# A minibinder against an archaeal SUF system NifU family protein

The target is an archaeal NifU family protein of the SUF system, which assembles iron-sulfur clusters. The sequence shown may be one domain of it.

Target sequence: MTDSEMQIQVILDHYKDPRNYGEIKNETVSITEANPVCGDTLHFSLLIEGGILADIKFMGQGCSISQASASMLTESVKGKQVSWIKKLKPEFVLEMIGIELGPAREKCALLSYNTLMKALKPYE

Starting binder, 87 residues: DDELKEFILRLFSFLQKKKEAFKEFPEKYLRKHSYKIAYLLFKKFLPSYSDENIKKIAKIFVKYLFEDPEDLKKNPEKYAKKFKKLR

The site is mostly helical. One part is the target's N-terminal stretch from Met1 to Asp13, including Met6, Gln7, Gln9 and Val10. The other is a hydrophobic patch of target Trp84, Phe92 and Met96, bordered by Glu75, Ser76, Lys80 and Glu95. The binder meets the site with helix 1, helix 2 and the loop between them.

Every structure and binding outcome described here is computed, not measured. Each variant carries one or two binder substitutions, made on the best design so far and compared with it.

## The faces of helices 1 and 2

With p.Phe14His and p.Lys36Tyr applied, binding is predicted to be reduced. Binder Phe14 lies against target Asp3, Met6, Gln7 and Val10; histidine hydrogen bonds to Asp3 and Gln7 but loses Val10. On helix 2, tyrosine trades the lysine's salt bridge with target Glu75 for hydrogen bonds to target Asp13 and Arg19. The new bonds apparently fail to repay the losses, though neither substitution can be blamed individually.

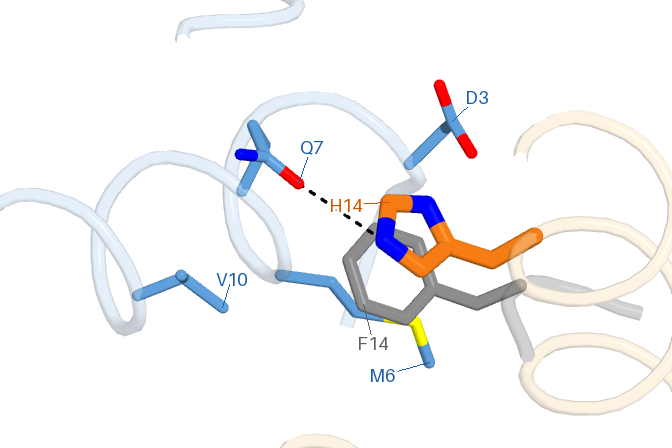
Close-up of p.Phe14His with target Asp3, Met6, Gln7 and Val10, showing the old side chain in gray, the new one in orange and target residues in blue. Dashes in these pictures mark polar contacts in a single prediction; the description keeps to bonds found in a majority of the models.

For p.Phe22Asn with p.Glu24Leu, predicted binding deteriorates sharply. Binder Phe22, on helix 1, rests against target Phe92, Glu95 and Met96, and asparagine keeps none of these contacts. In the loop, Glu24 only grazes target Trp84, and leucine finds no lasting partner. The lost aromatic ring, well suited to a hydrophobic patch, is the likelier cause.

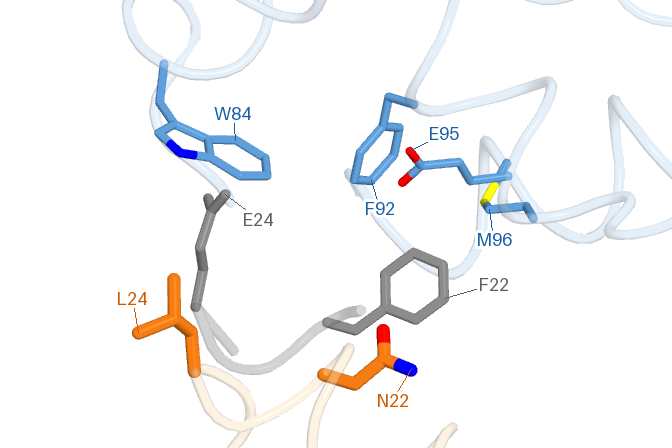
Close-up of p.Phe22Asn and p.Glu24Leu with target Trp84, Phe92, Glu95 and Met96.

Against the best design so far, p.Leu41Tyr greatly lowers predicted affinity. Binder Leu41, on helix 2, fits against target Met6 and Gln9. With tyrosine, the complex cannot be modelled reliably, so there are no new contacts to interpret. The larger, rigid ring may simply not fit.

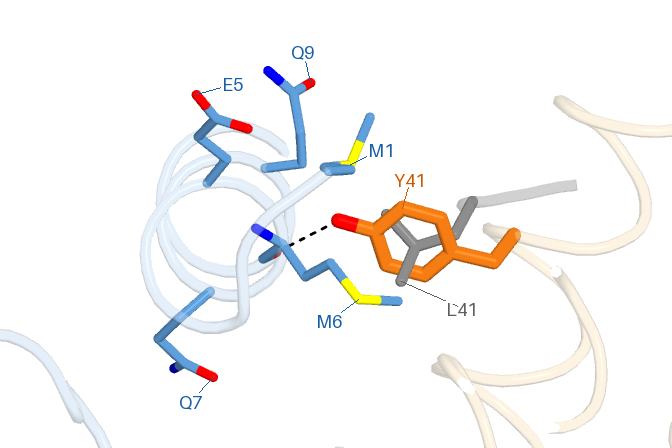
Close-up of p.Leu41Tyr with target Met1, Glu5, Met6, Gln7 and Gln9.

With p.Phe14Met applied, binding is expected to weaken. Methionine keeps target Met6 and Gln7 but gives up Asp3 and Val10, and binder Leu41 loses target Gln9. A few contacts appear elsewhere on helix 1, without rescuing the variant. Hydrophobicity alone seems insufficient here, perhaps because a flexible chain covers the target helix less well than a broad ring.

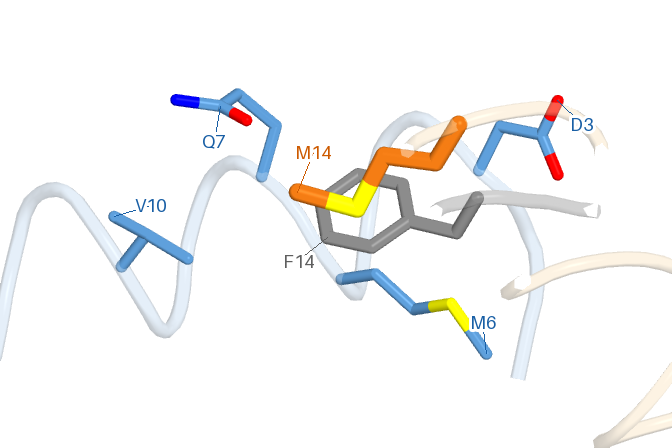
Close-up of p.Phe14Met with target Asp3, Met6, Gln7 and Val10.

For p.Leu11Ala with p.His33Ile, modelled binding falls steeply. On helix 1, shortening binder Leu11 leaves only a faint contact with target Met6. On helix 2, isoleucine sits closer against target Glu75 than histidine does, bringing a nonpolar group beside a charge. Either could be costly, and the pair does not separate them. The starting design remains the best so far.

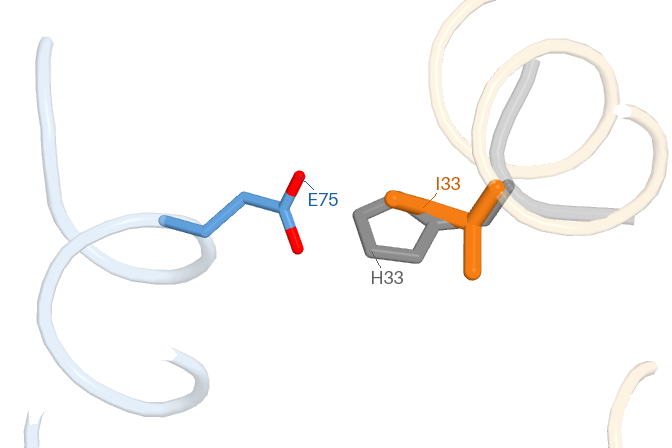
Close-up of p.His33Ile with target Glu75.

## The charged rim and the connecting loop

Against the best design so far, p.Ala21Lys with p.Lys36Gln raises predicted affinity. On helix 1, Lys21 keeps the alanine's contact with target Glu95 and adds a salt bridge. Binder Lys36 pairs with target Glu75 but also lies near the like-charged target Arg19; neutral glutamine removes that repulsion and only brushes Glu75. Better charge matching at either position could explain the gain. Both substitutions are carried forward.

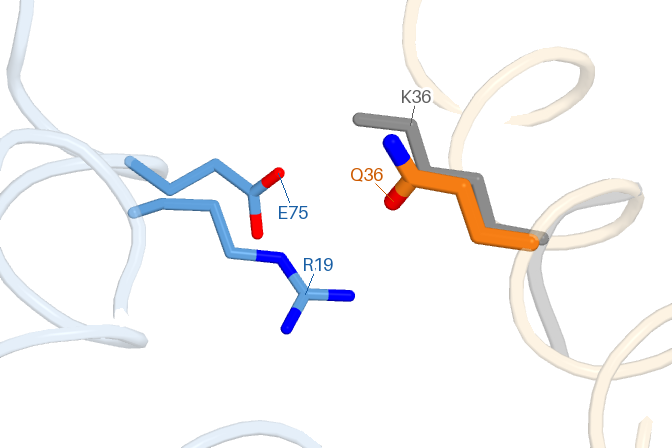
Close-up of p.Lys36Gln with target Arg19 and Glu75.

With p.Phe25Leu applied, predicted binding is about maintained. Leucine at this loop position touches target Trp84 and Phe92 just as phenylalanine does, suggesting that a ring is unnecessary. The salt bridge from binder Lys21 to target Glu95 drops out of this model. The variant is not adopted.

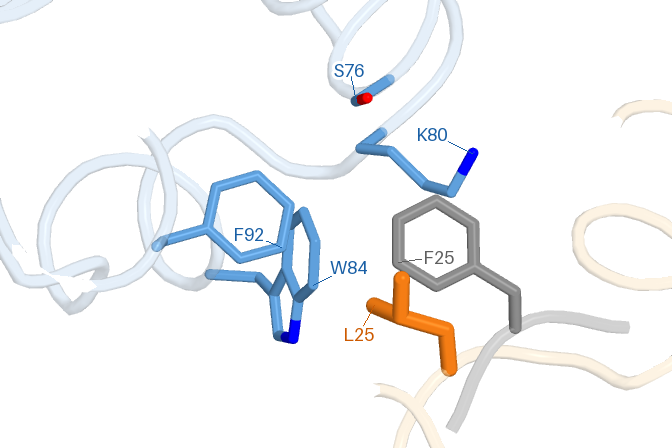
Close-up of p.Phe25Leu with target Ser76, Lys80, Trp84 and Phe92.

For p.Pro26Asp, predicted binding improves. Neither residue has a persistent contact with the target, and binder Tyr29 even loses its hydrogen bond to target Ser76, so the contacts do not explain the gain. Replacing proline may let the loop settle differently. Asp26 is carried forward.

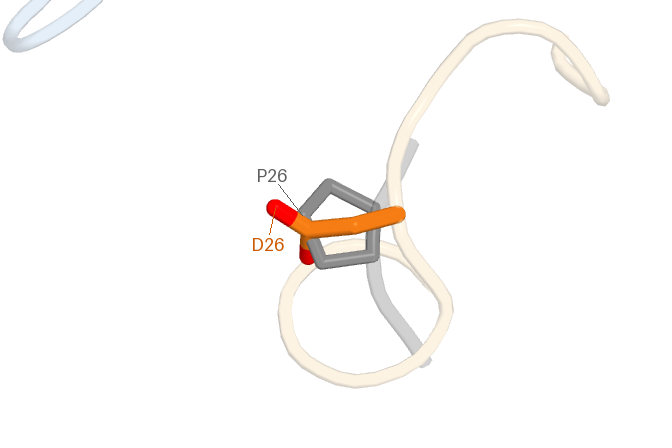
Close-up of p.Pro26Asp, with no target residue near enough to be drawn.

## Along the target's N-terminal helix and Glu95

Against the best design so far, p.Phe14Ser with p.Phe22Gly lowers predicted affinity drastically. Ser14 only skims target Asp3 and Met6, and Gly22 leaves target Phe92, Glu95 and Met96 without their partner. Removing both rings strips hydrophobic contact from both parts of the site, though the share of each is unknown.

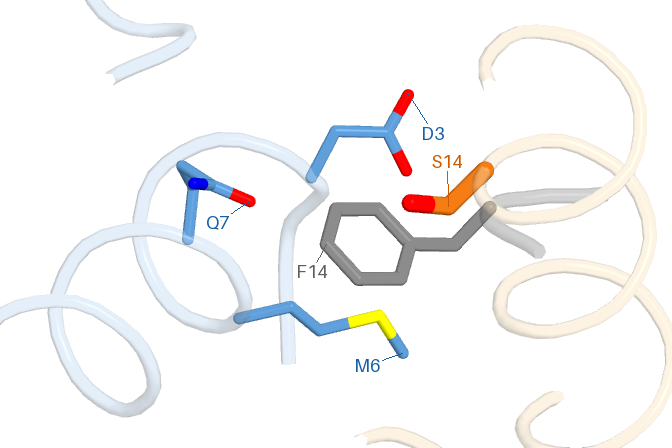
Close-up of p.Phe14Ser with target Asp3, Met6 and Gln7.

With p.Arg10Phe and p.Lys17Asn applied, binding is predicted to be much reduced. Both positions are on helix 1. Binder Arg10 hydrogen bonds to the backbone of target Met1, whereas phenylalanine makes only glancing contacts with target Met1, Asp3 and Met6. Asn17 loses the lysine's light touch on Asp3. These changes seem small for such a drop; removing two positive charges near that aspartate may contribute.

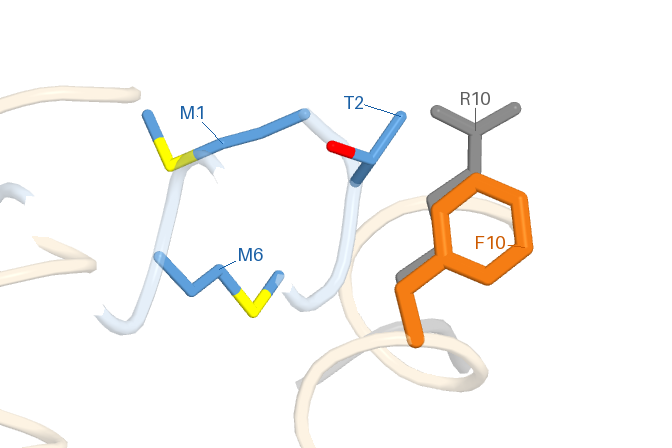
Close-up of p.Arg10Phe with target Met1, Thr2 and Met6.

For p.Phe14Arg, computed binding deteriorates severely. Arginine forms a salt bridge with target Asp3, hydrogen bonds to its backbone and to target Gln7, and still touches Met6. Meanwhile binder Leu11 loses target Met6, and binder Lys18 loses its hydrogen bond to Gln7. As with histidine, extra polar bonds do not seem to replace the phenyl ring, and the long charged chain may unsettle its neighbours.

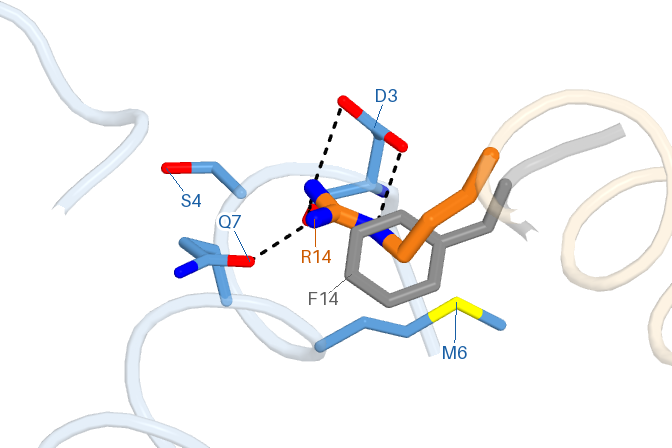
Close-up of p.Phe14Arg with target Asp3, Ser4, Met6 and Gln7.

Against the best design so far, p.Lys18Arg with p.Lys21Asp markedly lowers predicted affinity. Arg18, on helix 1, preserves the hydrogen bond to target Gln7. Asp21 loses the salt bridge and most of the contact with target Glu95, and places a negative charge near another. The charge reversal is the more plausible cause, although it is not tested alone.

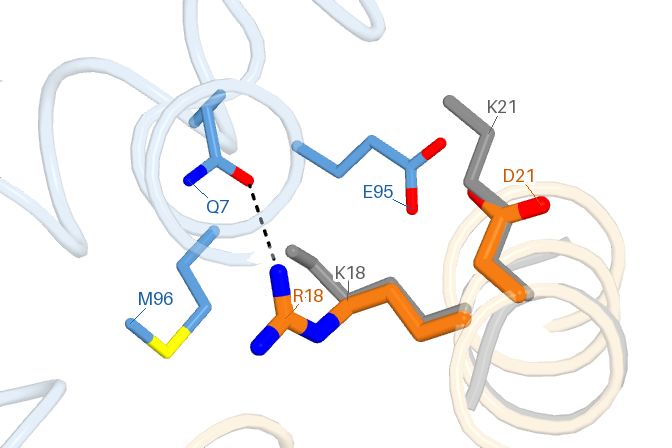
Close-up of p.Lys18Arg and p.Lys21Asp with target Gln7, Glu95 and Met96.

With p.Leu41Asn applied, binding is expected to be reduced. Asparagine still meets target Met6 and Gln9 and adds a hydrogen bond to the Met6 backbone. It is close to leucine in size, but partly burying a polar amide probably costs more than the bond returns. Together with the tyrosine variant, this suggests that both size and nonpolar character matter.

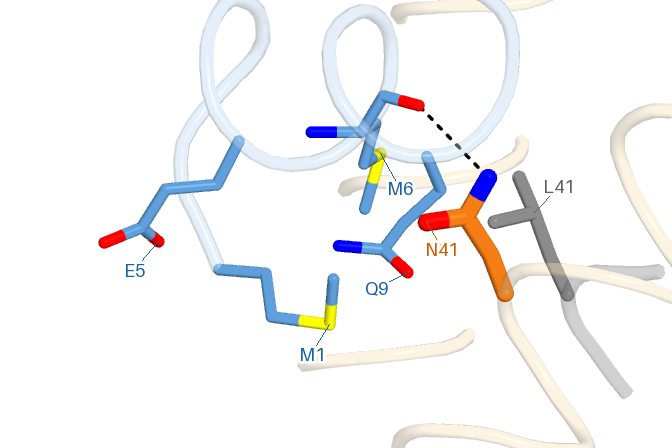
Close-up of p.Leu41Asn with target Met1, Glu5, Met6 and Gln9.

## Around target Phe92, Trp84 and Ser76

For p.Phe25Leu with p.His33Asn, predicted binding improves. Leu25 retains target Trp84 and Phe92 while letting go of Ser76, and Asn33, like histidine, only grazes target Glu75. The new contacts lie elsewhere: binder Asp26 forms a salt bridge with target Lys80, binder Tyr29 meets Glu75, and binder Phe14 reaches target Val10. Leucine alone made little difference earlier, but that was before Asp26, so the gain cannot be assigned to Asn33. Both substitutions are carried forward.

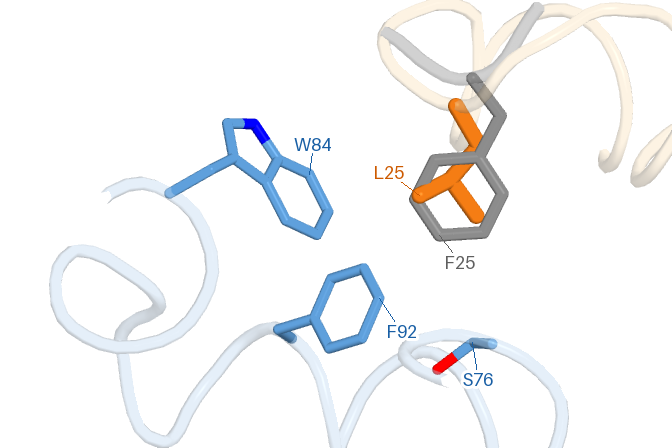
Close-up of p.Phe25Leu with target Ser76, Trp84 and Phe92.

Against the best design so far, p.Phe22Val with p.Asn33His lowers predicted affinity steeply. Valine is hydrophobic but apparently too short to reach target Phe92, Glu95 and Met96. His33 makes no lasting contact, and the links from binder Phe14 to target Val10 and binder Asp26 to target Lys80 disappear. Every variant lacking Phe22 fares far worse, although each also carries another substitution.

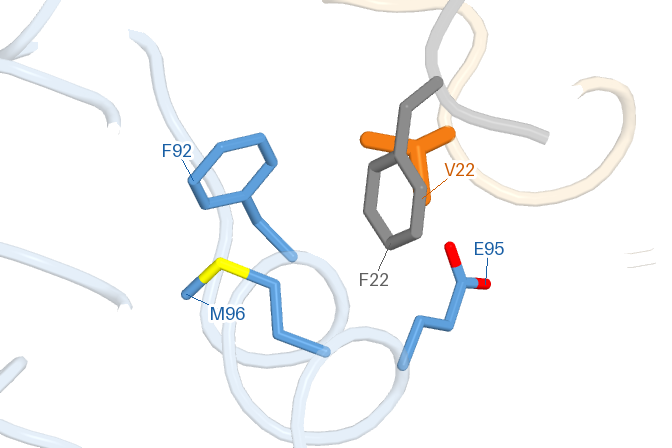
Close-up of p.Phe22Val with target Phe92, Glu95 and Met96.

With p.Arg10Asn and p.Leu25Ile applied, predicted binding is essentially maintained. Isoleucine keeps target Trp84 and Phe92. Asn10 gives up the arginine's hydrogen bond to target Met1 and its salt bridge with target Asp3, so those probably exposed interactions seem dispensable. Neither substitution is adopted.

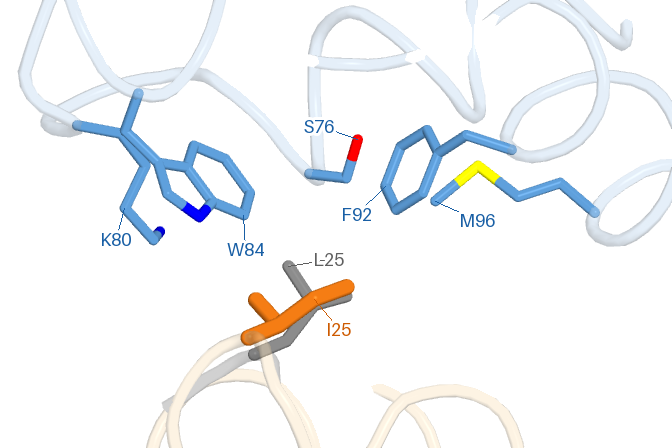
Close-up of p.Leu25Ile with target Ser76, Lys80, Trp84, Phe92 and Met96.

For p.Leu11Tyr with p.Tyr29Gly, modelled binding deteriorates greatly. Tyr11 makes fuller contact with target Met6, but binder Phe7 loses Met6 and binder Leu41 loses target Gln9, which could reflect crowding. Gly29 abandons target Glu75 and Ser76, and glycine may also destabilize helix 2. Either substitution could account for the drop.

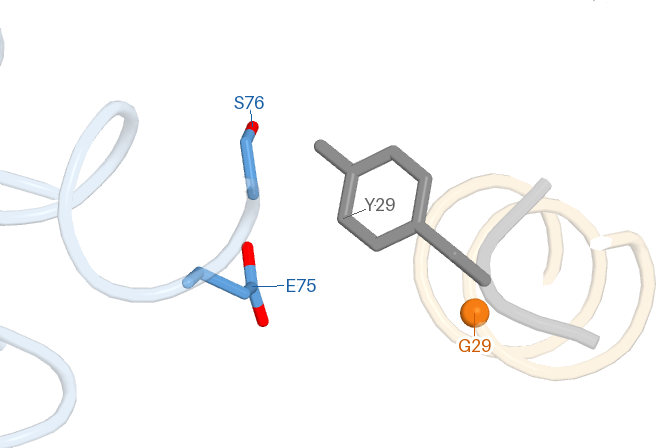
Close-up of p.Tyr29Gly with target Glu75 and Ser76.

Against the best design so far, p.Leu25Lys sharply lowers predicted affinity. Lysine hydrogen bonds to the side chain and backbone of target Ser76 and still touches Phe92, but it loses Trp84. Binder Arg10 also loses its bond to target Met1. Since phenylalanine, leucine and isoleucine are all tolerated, the likely problem is a charge in a hydrophobic patch.

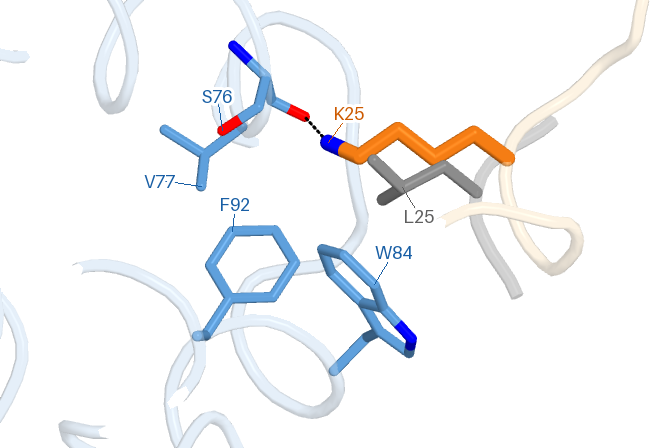
Close-up of p.Leu25Lys with target Ser76, Val77, Trp84 and Phe92.

## The whole interface

The best design overall carries p.Ala21Lys, p.Phe25Leu, p.Pro26Asp, p.His33Asn and p.Lys36Gln. It is predicted to bind far better than the starting design, with a confidently modelled interface. In that model, binder Gln36 hydrogen bonds to target Glu75, and binder Lys21 touches target Glu95 without the salt bridge.

Final binder: DDELKEFILRLFSFLQKKKEKFKELDEKYLRKNSYQIAYLLFKKFLPSYSDENIKKIAKIFVKYLFEDPEDLKKNPEKYAKKFKKLR

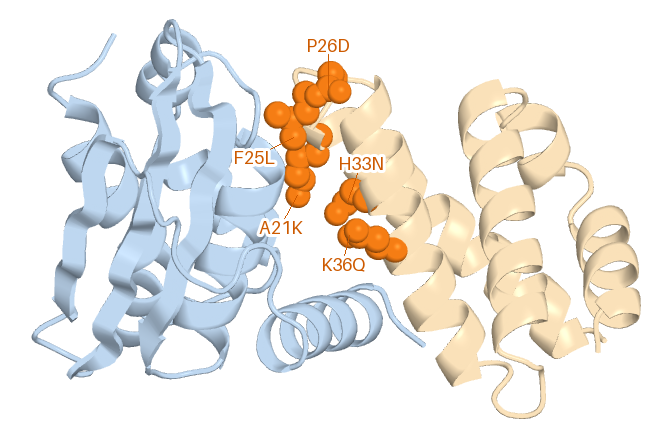
The whole final complex, with the target in pale blue, the binder in pale orange and side chains that differ from the start as orange spheres.

The predictions favor hydrophobic side chains on both parts of the site. Against the target's N-terminal helix, they favor phenylalanine at binder position 14 and leucine at 41, each supported by single substitutions. Against the target's Phe92 patch, they favor a nonpolar residue at 25 and, on the evidence of paired substitutions, phenylalanine at 22. Binder Leu11 and Tyr29 also look worth keeping. Binder Phe7, Ile37, Leu40 and Lys44 line the interface but are untested.

At the rim, the predictions favor aspartate over proline at binder position 26, near target Lys80. As parts of pairs, they favor lysine at 21 beside target Glu95, and neutral amides at 33 and 36 beside target Glu75. They disfavor small residues at 22, a bulky ring at 41 and probably an acid at 21. Most consistently, they disfavor trading hydrophobic contact at 14, 25 or 41 for polar groups, even when those groups make new hydrogen bonds.